# Side-chain replacements in a minibinder against an archaeal hydrolase

The target is an alpha/beta superfamily hydrolase from Natrarchaeobaculum sulfurireducens, or possibly one domain of it.

Target sequence: MGYFGSSTGAAAALRAATHLQDDVAAVVSRGGRVDLASEVLEDVRAKTLFVVGGADSQVLALNREAAMRLSCEHDVHVVKDAGHRFEGPGELEEVADVATTWFAEAMT

Starting binder, 74 residues: MKKKIRIYIKKDDNVFVIKFEDEDGDEKGVMVVQFKKPLTEEQLEALKEVMVIFMKGDNPEFIDEEIEIEFIIQ

The predicted pose of the binder on its target:
């Protein structure tokens, strides 16, 4: 899991968001290795949601550990029994619903 | 060995859905970023440049390997 290109994309996007910090209202990650951006997590000011599948145990643990570093308003939403790709019935819809609510609340 | 990373950016007003795939088409993550205002083209290019910089900086092996990063705006 230390290879370039394995799961660095979500981390890069999160780091890029801190670069545009004042323009970002909210961030949602789905199944991302956000722990790879651990050194910038304390600097994130945007309201941040990590969505992870409950059956995706290693990524869930890493996302929970990463969330402990966040100083902004944040939450971890676990989609029950979902794997890494959210292929079960209704799982992607649940992700969309929680993300939509998150973004709507961030704009108020 | 050549690796290709595709980054799909779908923008809808001020919300960007960024999907990352490796060369095999495996999804490596989805990040959704909501901006306070729609990004200008200049800000979009800056975002893409910063993402490349961080991917290279977080992966020291990147310097010595043939890794191609492709942005696909949808």
């Amino acid at each position: 899991m230390g290879y370039f290109g394995s799961s660095t994309g979500a981390a890069a996007a999160l780091r890029a968001a801190t670069h545009l910090q004042d323009d970002v209202a909210a961030v949602v990650s789905r199944g991302g290795r956000v722990d790879l951006a651990s050194e910038v997590l304390e600097d994130v000011r945007a309201k941040t949601l990590f969505v992870v599948g409950g059956a995706d145990s290693q990524v869930l643990a890493l996302n929970r550990e990463a969330a402990m570093r966040l100083s902004c308003e944040h939450d971890v939403h676990v989609v029950k029994d979902a794997g890494h790709r959210f292929e079960g019935p209704g799982e992607l819809e649940e992700v969309a619903d929680v993300a939509t609510t998150w973004f709507a609340e961030a704009m108020t | 060995m050549k690796k290709k990373i595709r980054i799909y950016i779908k923008k809808d007003d001020n919300v960007f859905v960024i999907k990352f795939e490796d060369e095999d088409g495996d999804e490596k993550g989805v990040m959704v970023v909501q901006f306070k205002k729609p990004l200008t083209e200049e800000q979009l290019e800056a975002l893409k440049e910063v993402m490349v910089i961080f991917m290279k900086g977080d992966n020291p092996e990147f310097i010595d390997e043939e890794i191609e990063i492709e942005f696909i705006i949808q």

The site combines a strand with a neighboring helix. The binder's third strand pairs through backbone hydrogen bonds with the target strand running from Ala25 to Arg30. The binder's first helix lies against the target helix, where small residues such as Ala12, Ala13 and Ala16 sit among the larger Arg15, His19 and Leu20.

All structures here, and all verdicts on whether a replacement helps, harms or preserves binding, are computed rather than measured. Each variant is made from the running best, initially the starting design, and compared with it.

## N59Y

What happens when tyrosine replaces asparagine at binder loop position 59?

Prediction: N59Y ranks about level with the running best and is not kept. Binder Asn59 rests against target Phe4 and Thr8. Tyrosine trades Phe4 for target Gly5 and hydrogen bonds to the Gly5 backbone and to Thr8, while binder Leu47 loses target Ala16. New hydrogen bonds do not necessarily bring a net gain.

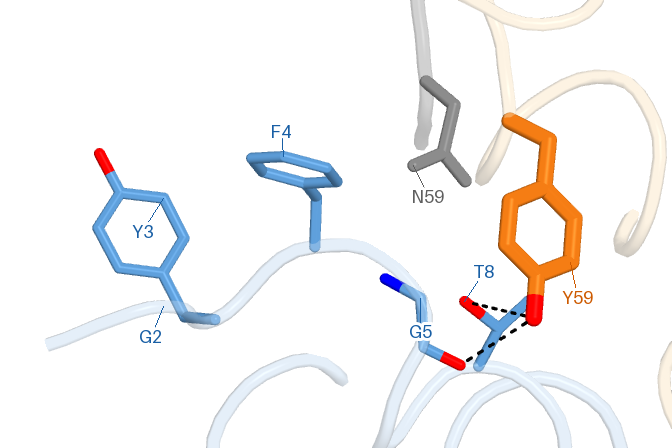
N59Y, with the old side chain gray, the new one orange, and target residues including Phe4, Gly5 and Thr8 blue. In every panel, a dashed line is a polar contact in that particular model; the description keeps to bonds found in a majority of the models.

## E61L

How does leucine compare with glutamate at binder loop position 61?

Prediction: E61L ranks lower and is dropped. Binder Glu61 only grazes target Phe4, and the variant cannot be placed reliably on the target. So faint an original contact does not explain the loss.

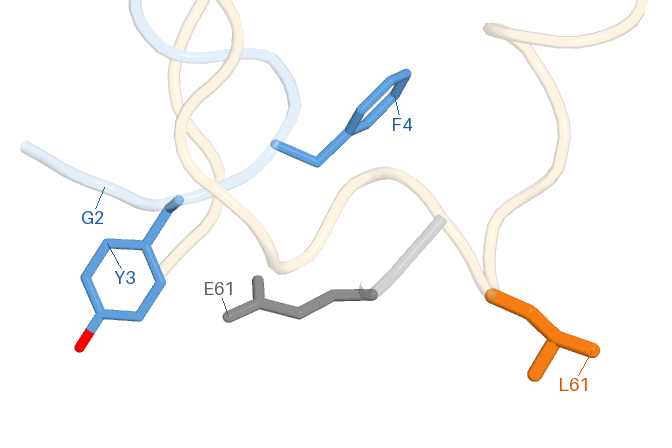
E61L overlaid on the earlier design's pose, beside target Gly2, Tyr3 and Phe4.

## L47M

What does methionine do in place of Leu47 in the binder's first helix?

Prediction: L47M leaves the ranking essentially unchanged, so leucine stays. Leucine touches target Ala16 and Leu20, whereas methionine keeps only Leu20. A flexible hydrophobic chain of similar size seems tolerated without offering any advantage.

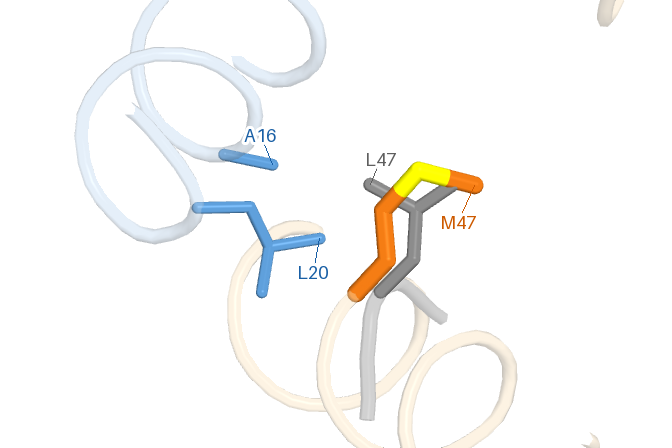
L47M with target Ala16 and Leu20.

## K28R and I69V

How do two conservative replacements fare, K28R in the binder's third strand and I69V in its fourth?

Prediction: The calculation disfavors the pair, and neither is kept. Binder Lys28 lies against target Ser6, while binder Ile69 has no stable contact with the target. The variant's placement is uncertain. The bulkier charged tip of arginine may fit poorly, or valine may support the binder's fold less well, but their effects cannot be separated.

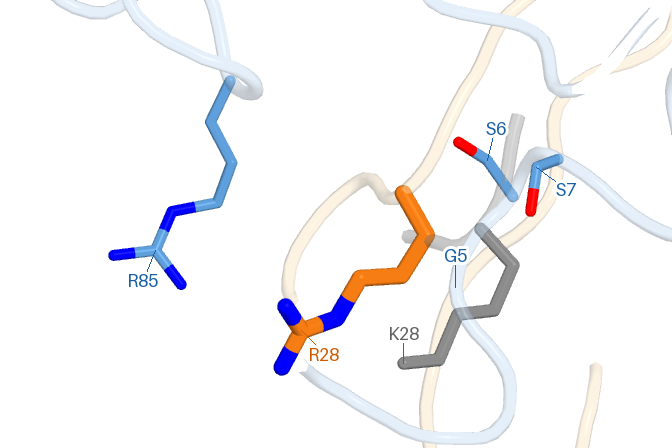
K28R near target Gly5, Ser6, Ser7 and Arg85.

## E27Y

What follows when the binder's loop residue Glu27 becomes tyrosine?

Prediction: E27Y ranks lower, so glutamate remains. It forms a salt bridge with target Arg30, which a neutral tyrosine cannot reproduce. Losing that charge pair is a plausible cause, although the variant yields no dependable model of the complex.

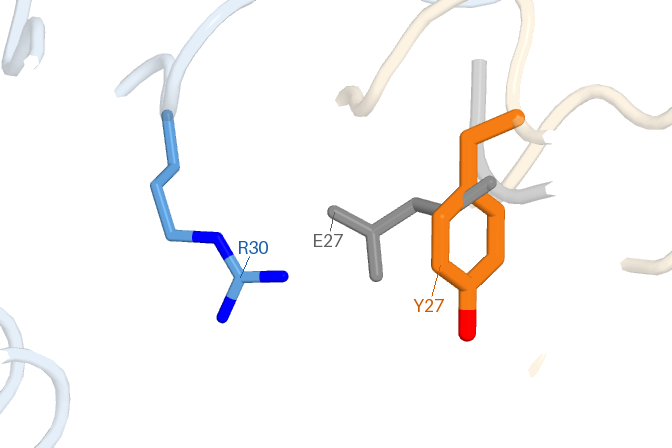
E27Y superimposed on the earlier design's pose, with target Arg30.

## K36Q and E61L

What is the effect of combining the binder loop replacements K36Q and E61L?

Prediction: This variant falls below the running best and is discarded. Binder Lys36 hydrogen bonds to the backbone of target Asp22, pairs its own backbone with target Asp23, and lies along Asp23, Val24 and Ala25. The new contacts are too uncertain to describe. Since E61L is disfavored alone, the result says little about glutamine.

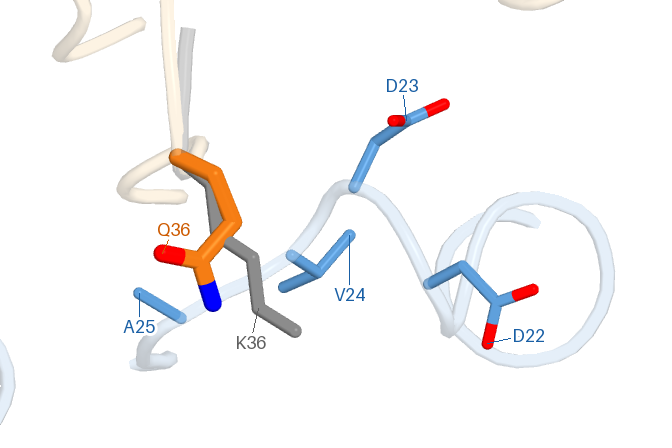
K36Q beside target Asp22, Asp23, Val24 and Ala25.

## K3F and K36M

How does the binder respond to K3F in its first strand together with K36M in a loop?

Prediction: The pair ranks lower, and the starting design remains the running best. Binder Lys3 merely brushes target Tyr3, and the variant has no reliable docked position. Both variants that alter binder Lys36 remove a positive charge near target Asp22 and Asp23. That charge may matter, but each variant also carries a second replacement.

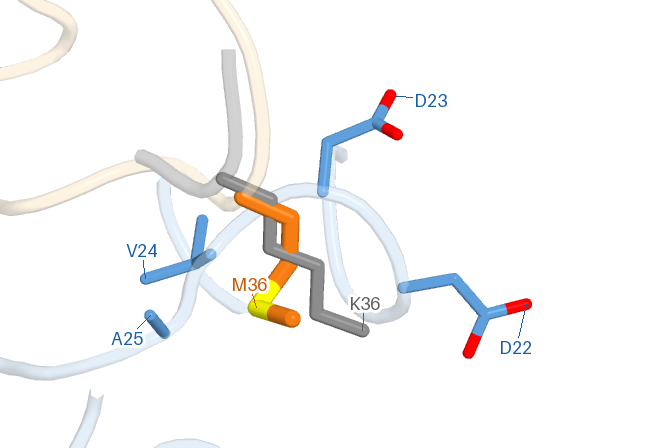
K36M with target Asp22 through Ala25.

## L47F

What happens with phenylalanine at position 47 of the binder's first helix?

Prediction: L47F ranks higher and becomes the running best. The ring keeps leucine's contacts with target Ala16 and Leu20 and also reaches Ala17. Elsewhere, binder Phe35 loses target Leu20, and binder Asn59 loses target Phe4. Alanines leave room on a helix surface, and a broad, rigid ring probably fills it better than either leucine or methionine.

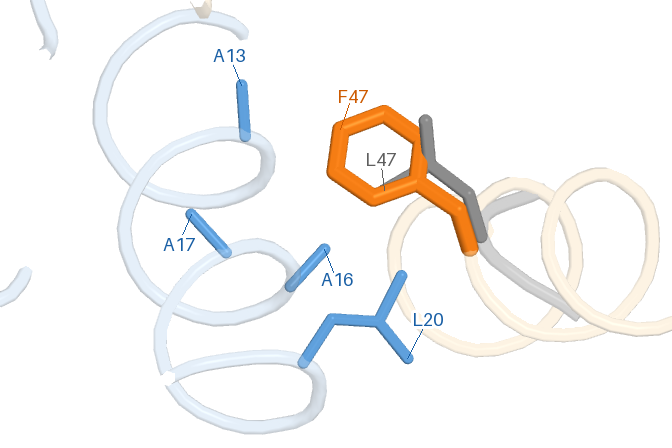
L47F among target Ala13, Ala16, Ala17 and Leu20.

## V32T, Q34L and I63D

Where does a variant rank with V32T and Q34L in the binder's third strand and I63D in a loop?

Prediction: The calculation favors it, and all three replacements join L47F in the running best. Like valine, binder Thr32 pairs with the backbone of target Val28 and touches Phe103. Binder Leu34 keeps the backbone bonds to target Ala25 and Ala26 and the contacts with Phe103 and Met107, giving up glutamine's hydrogen bond to the Phe103 backbone. Binder position 63 has no lasting target contact before or after.

Other contacts appear: binder Ile5 with target Ser6, binder Val50 with target Arg15, and binder Phe54 with target Ala11. Leucine plausibly suits its hydrophobic neighbors, threonine a strand, and aspartate a loop away from the target, but none can be credited alone.

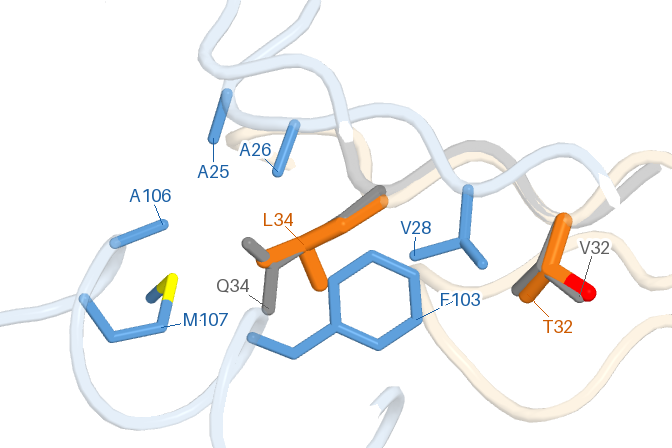
Q34L and V32T with target Ala25, Ala26, Val28, Phe103 and Met107.

## V50I

What does one extra carbon do at position 50 of the binder's first helix?

Prediction: V50I is disfavored, and valine is retained. Valine contacts target Arg15, Ala16 and His19; isoleucine loses Arg15. Binder Leu39, Met51 and Phe54 also lose target Leu20, Ala12 and Ala11, respectively. The larger side chain may shift the helix, at a cost not repaid by binder Phe54 reaching target His19 or by a salt bridge from binder Asp58 to target Arg15.

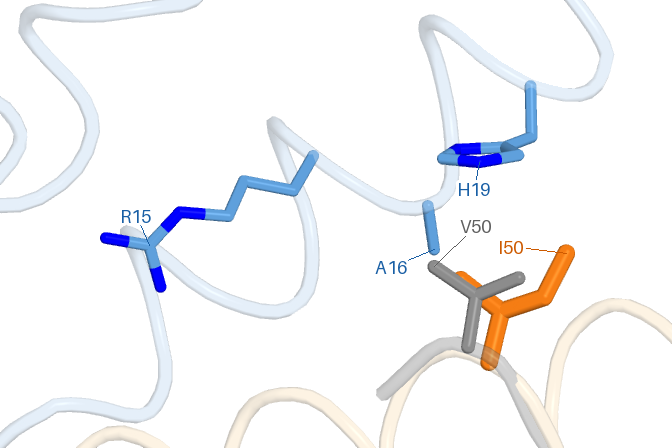
V50I beside target Arg15, Ala16 and His19.

## A46Y and D58A

How do A46Y and D58A, both in the binder's first helix, affect the design?

Prediction: Together they rank higher, and both are carried forward. Binder Ala46 has no consistent target contact, but tyrosine hydrogen bonds to target His19 and lies against His19 and Leu20. Binder Asp58, paired with target Arg15 at the start, has no steady partner by this stage, and alanine only skims target Thr8. Binder Phe47 exchanges target Ala17 for Ala13. Tyrosine's reach offers a likely explanation, though neither replacement is tested alone.

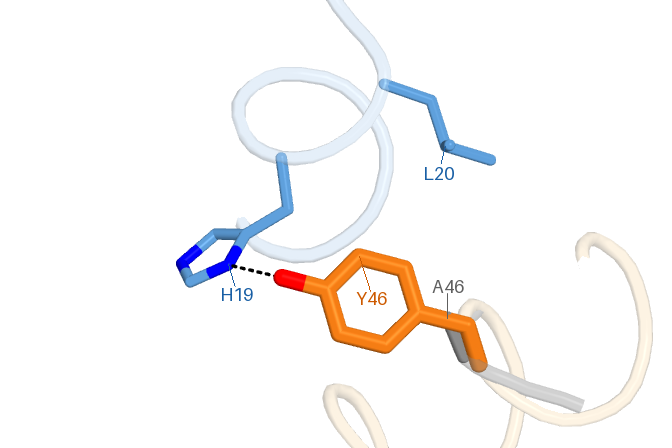
A46Y with target His19 and Leu20.

## N59Y and F62Y

What results from placing tyrosines at binder loop positions 59 and 62?

Prediction: N59Y with F62Y ranks lower and is set aside. In the running best, binder Asn59 and Phe62 both touch target Tyr3, and the asparagine hydrogen bonds to the backbone of target Phe4. Binder Tyr59 bonds to target Thr8 instead, Tyr62 has no stable target contact, and binder Ile5 loses target Gly5 and Ser6. Releasing this target loop may explain the drop. N59Y is neutral in the starting design, but its surroundings differ there, so F62Y cannot take sole blame.

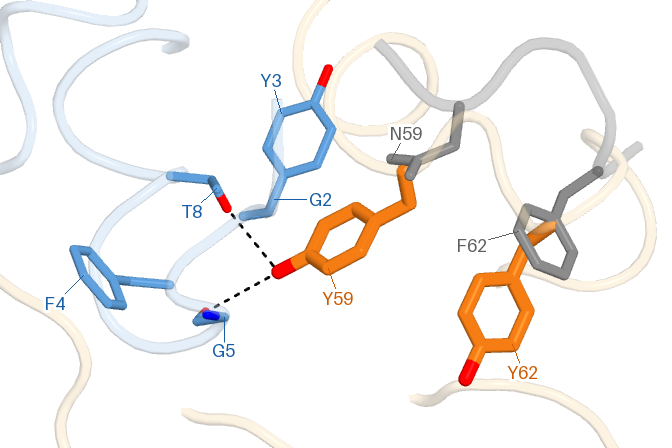
N59Y and F62Y near target Tyr3, Phe4, Gly5 and Thr8.

## G29T and V30T

How do adjacent threonines fare in the binder's third strand?

Prediction: G29T with V30T is disfavored and not adopted. Binder Gly29 scarcely meets target Arg30 and Gly31, whereas threonine touches target Ala10 and hydrogen bonds to the Gly31 backbone. Binder Thr30 preserves valine's backbone pairing and contact with target Arg30. Despite some gains elsewhere, binder Ile5 and Lys28 lose target Ser6, and binder Phe20 loses target Ala10. Adding a side chain at the glycine may displace its neighbors, though the polarity of Thr30 could also contribute.

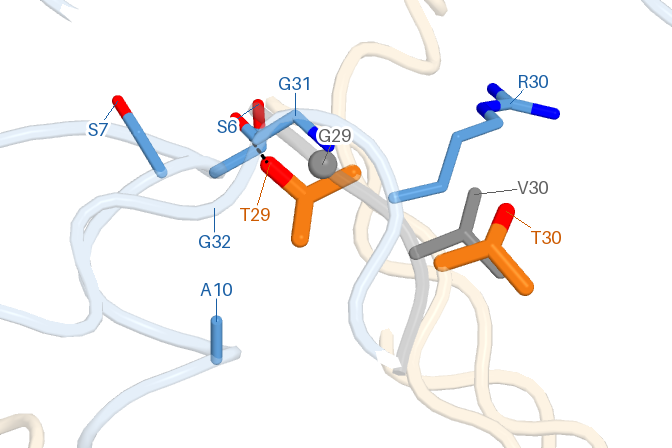
G29T and V30T with target Ser6, Ala10, Arg30 and Gly31.

## F20Y

What does adding a hydroxyl to Phe20 in the binder's second strand change?

Prediction: F20Y ranks lower, so phenylalanine stays. Either ring sits against target Gly9 and Ala10, but in the variant binder Met55 loses target Gly9. The hydroxyl gains no hydrogen bond to the target, and burying an unpaired polar group may be the cost.

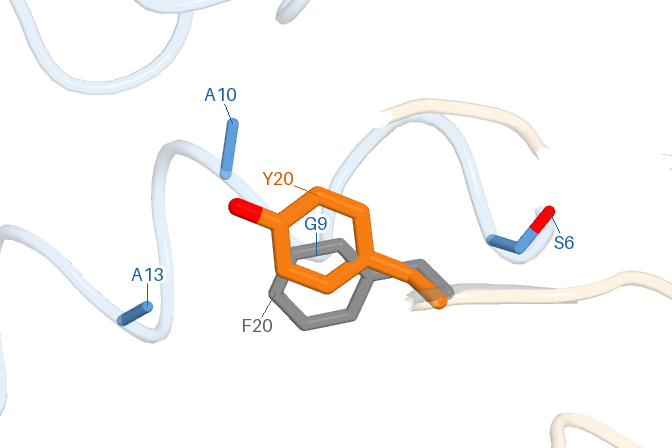
F20Y beside target Ser6, Gly9, Ala10 and Ala13.

## F54W

How does tryptophan compare with Phe54 in the binder's first helix?

Prediction: The calculation disfavors F54W, leaving the running best unchanged. Both side chains contact target Ala11, Ala12 and Arg15, while binder Phe47 loses target Ala13 in the variant. The larger ring finds no new partner and may hold the helices slightly apart.

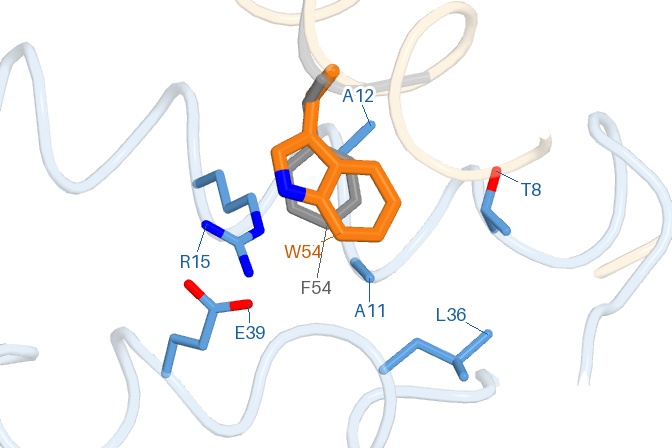
F54W with surrounding target residues, including Ala11, Ala12 and Arg15.

## F20Y and M55L

What happens when F20Y is paired with M55L in the binder's first helix?

Prediction: The combination ranks lower and is not kept. Binder Tyr20 still meets target Gly9 and Ala10. Binder Met55 touches target Gly9 and Ala12, whereas leucine touches Thr8 and Ala12. Contacts appear elsewhere on the target helix, but binder Ile5 and Phe62 lose theirs with target Gly5, Ser6 and Tyr3. Because F20Y is disfavored alone, leucine's own effect is unresolved.

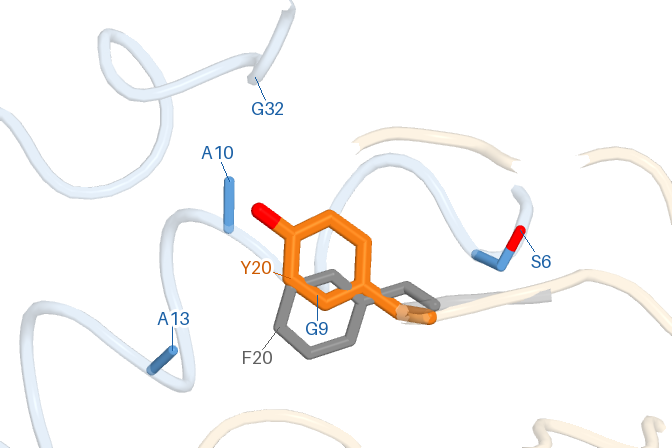
F20Y near target Ser6, Gly9, Ala10, Ala13 and Gly32.

## The resulting design

The overall best carries V32T, Q34L, A46Y, L47F, D58A and I63D. It ranks far higher than the start, and its interface is predicted with confidence.

Final sequence: MKKKIRIYIKKDDNVFVIKFEDEDGDEKGVMTVLFKKPLTEEQLEYFKEVMVIFMKGANPEFDDEEIEIEFIIQ

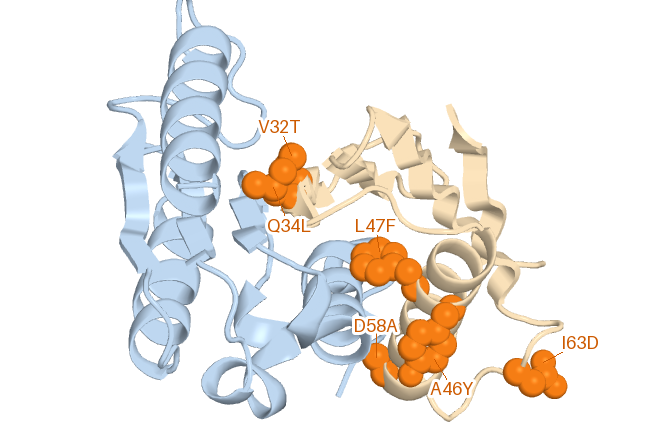
The final complex, with the target pale blue, the binder pale orange, and side chains that differ from the start as orange spheres.

## What this target wants from a binder

The predictions favor a binder that pairs with the target strand and covers the adjacent alanine-rich helix. Binder positions 30, 32, 34 and 36 supply the backbone bonds. Hydrophobic binder Met31 spans the target's strand and helix, and binder Leu34 meets target Phe103 and Met107. Complementary charges flank the pairing, with binder Asp26 and Glu27 at target Arg85 and Arg30, and binder Lys36 beside target Asp22 and Asp23.

Against the helix, the clearest predicted gain is phenylalanine at binder position 47. The favored binder also has tyrosine at 46 to hydrogen bond with target His19, compact valine at 50, methionines at 51 and 55, and phenylalanines at 20 and 54. Binder Asn59 and Phe62 cover target Tyr3.

The calculation argues against extra bulk at binder positions 50 and 54, a hydroxyl on the ring at 20, tyrosine at 27 and leucine at 61. Evidence against altering binder Lys28, Gly29, Val30, Lys36 or Phe62 is weaker, coming only from combined replacements. Larger side chains appear most useful where they reach unoccupied surface, as around target Ala17, His19 and Leu20.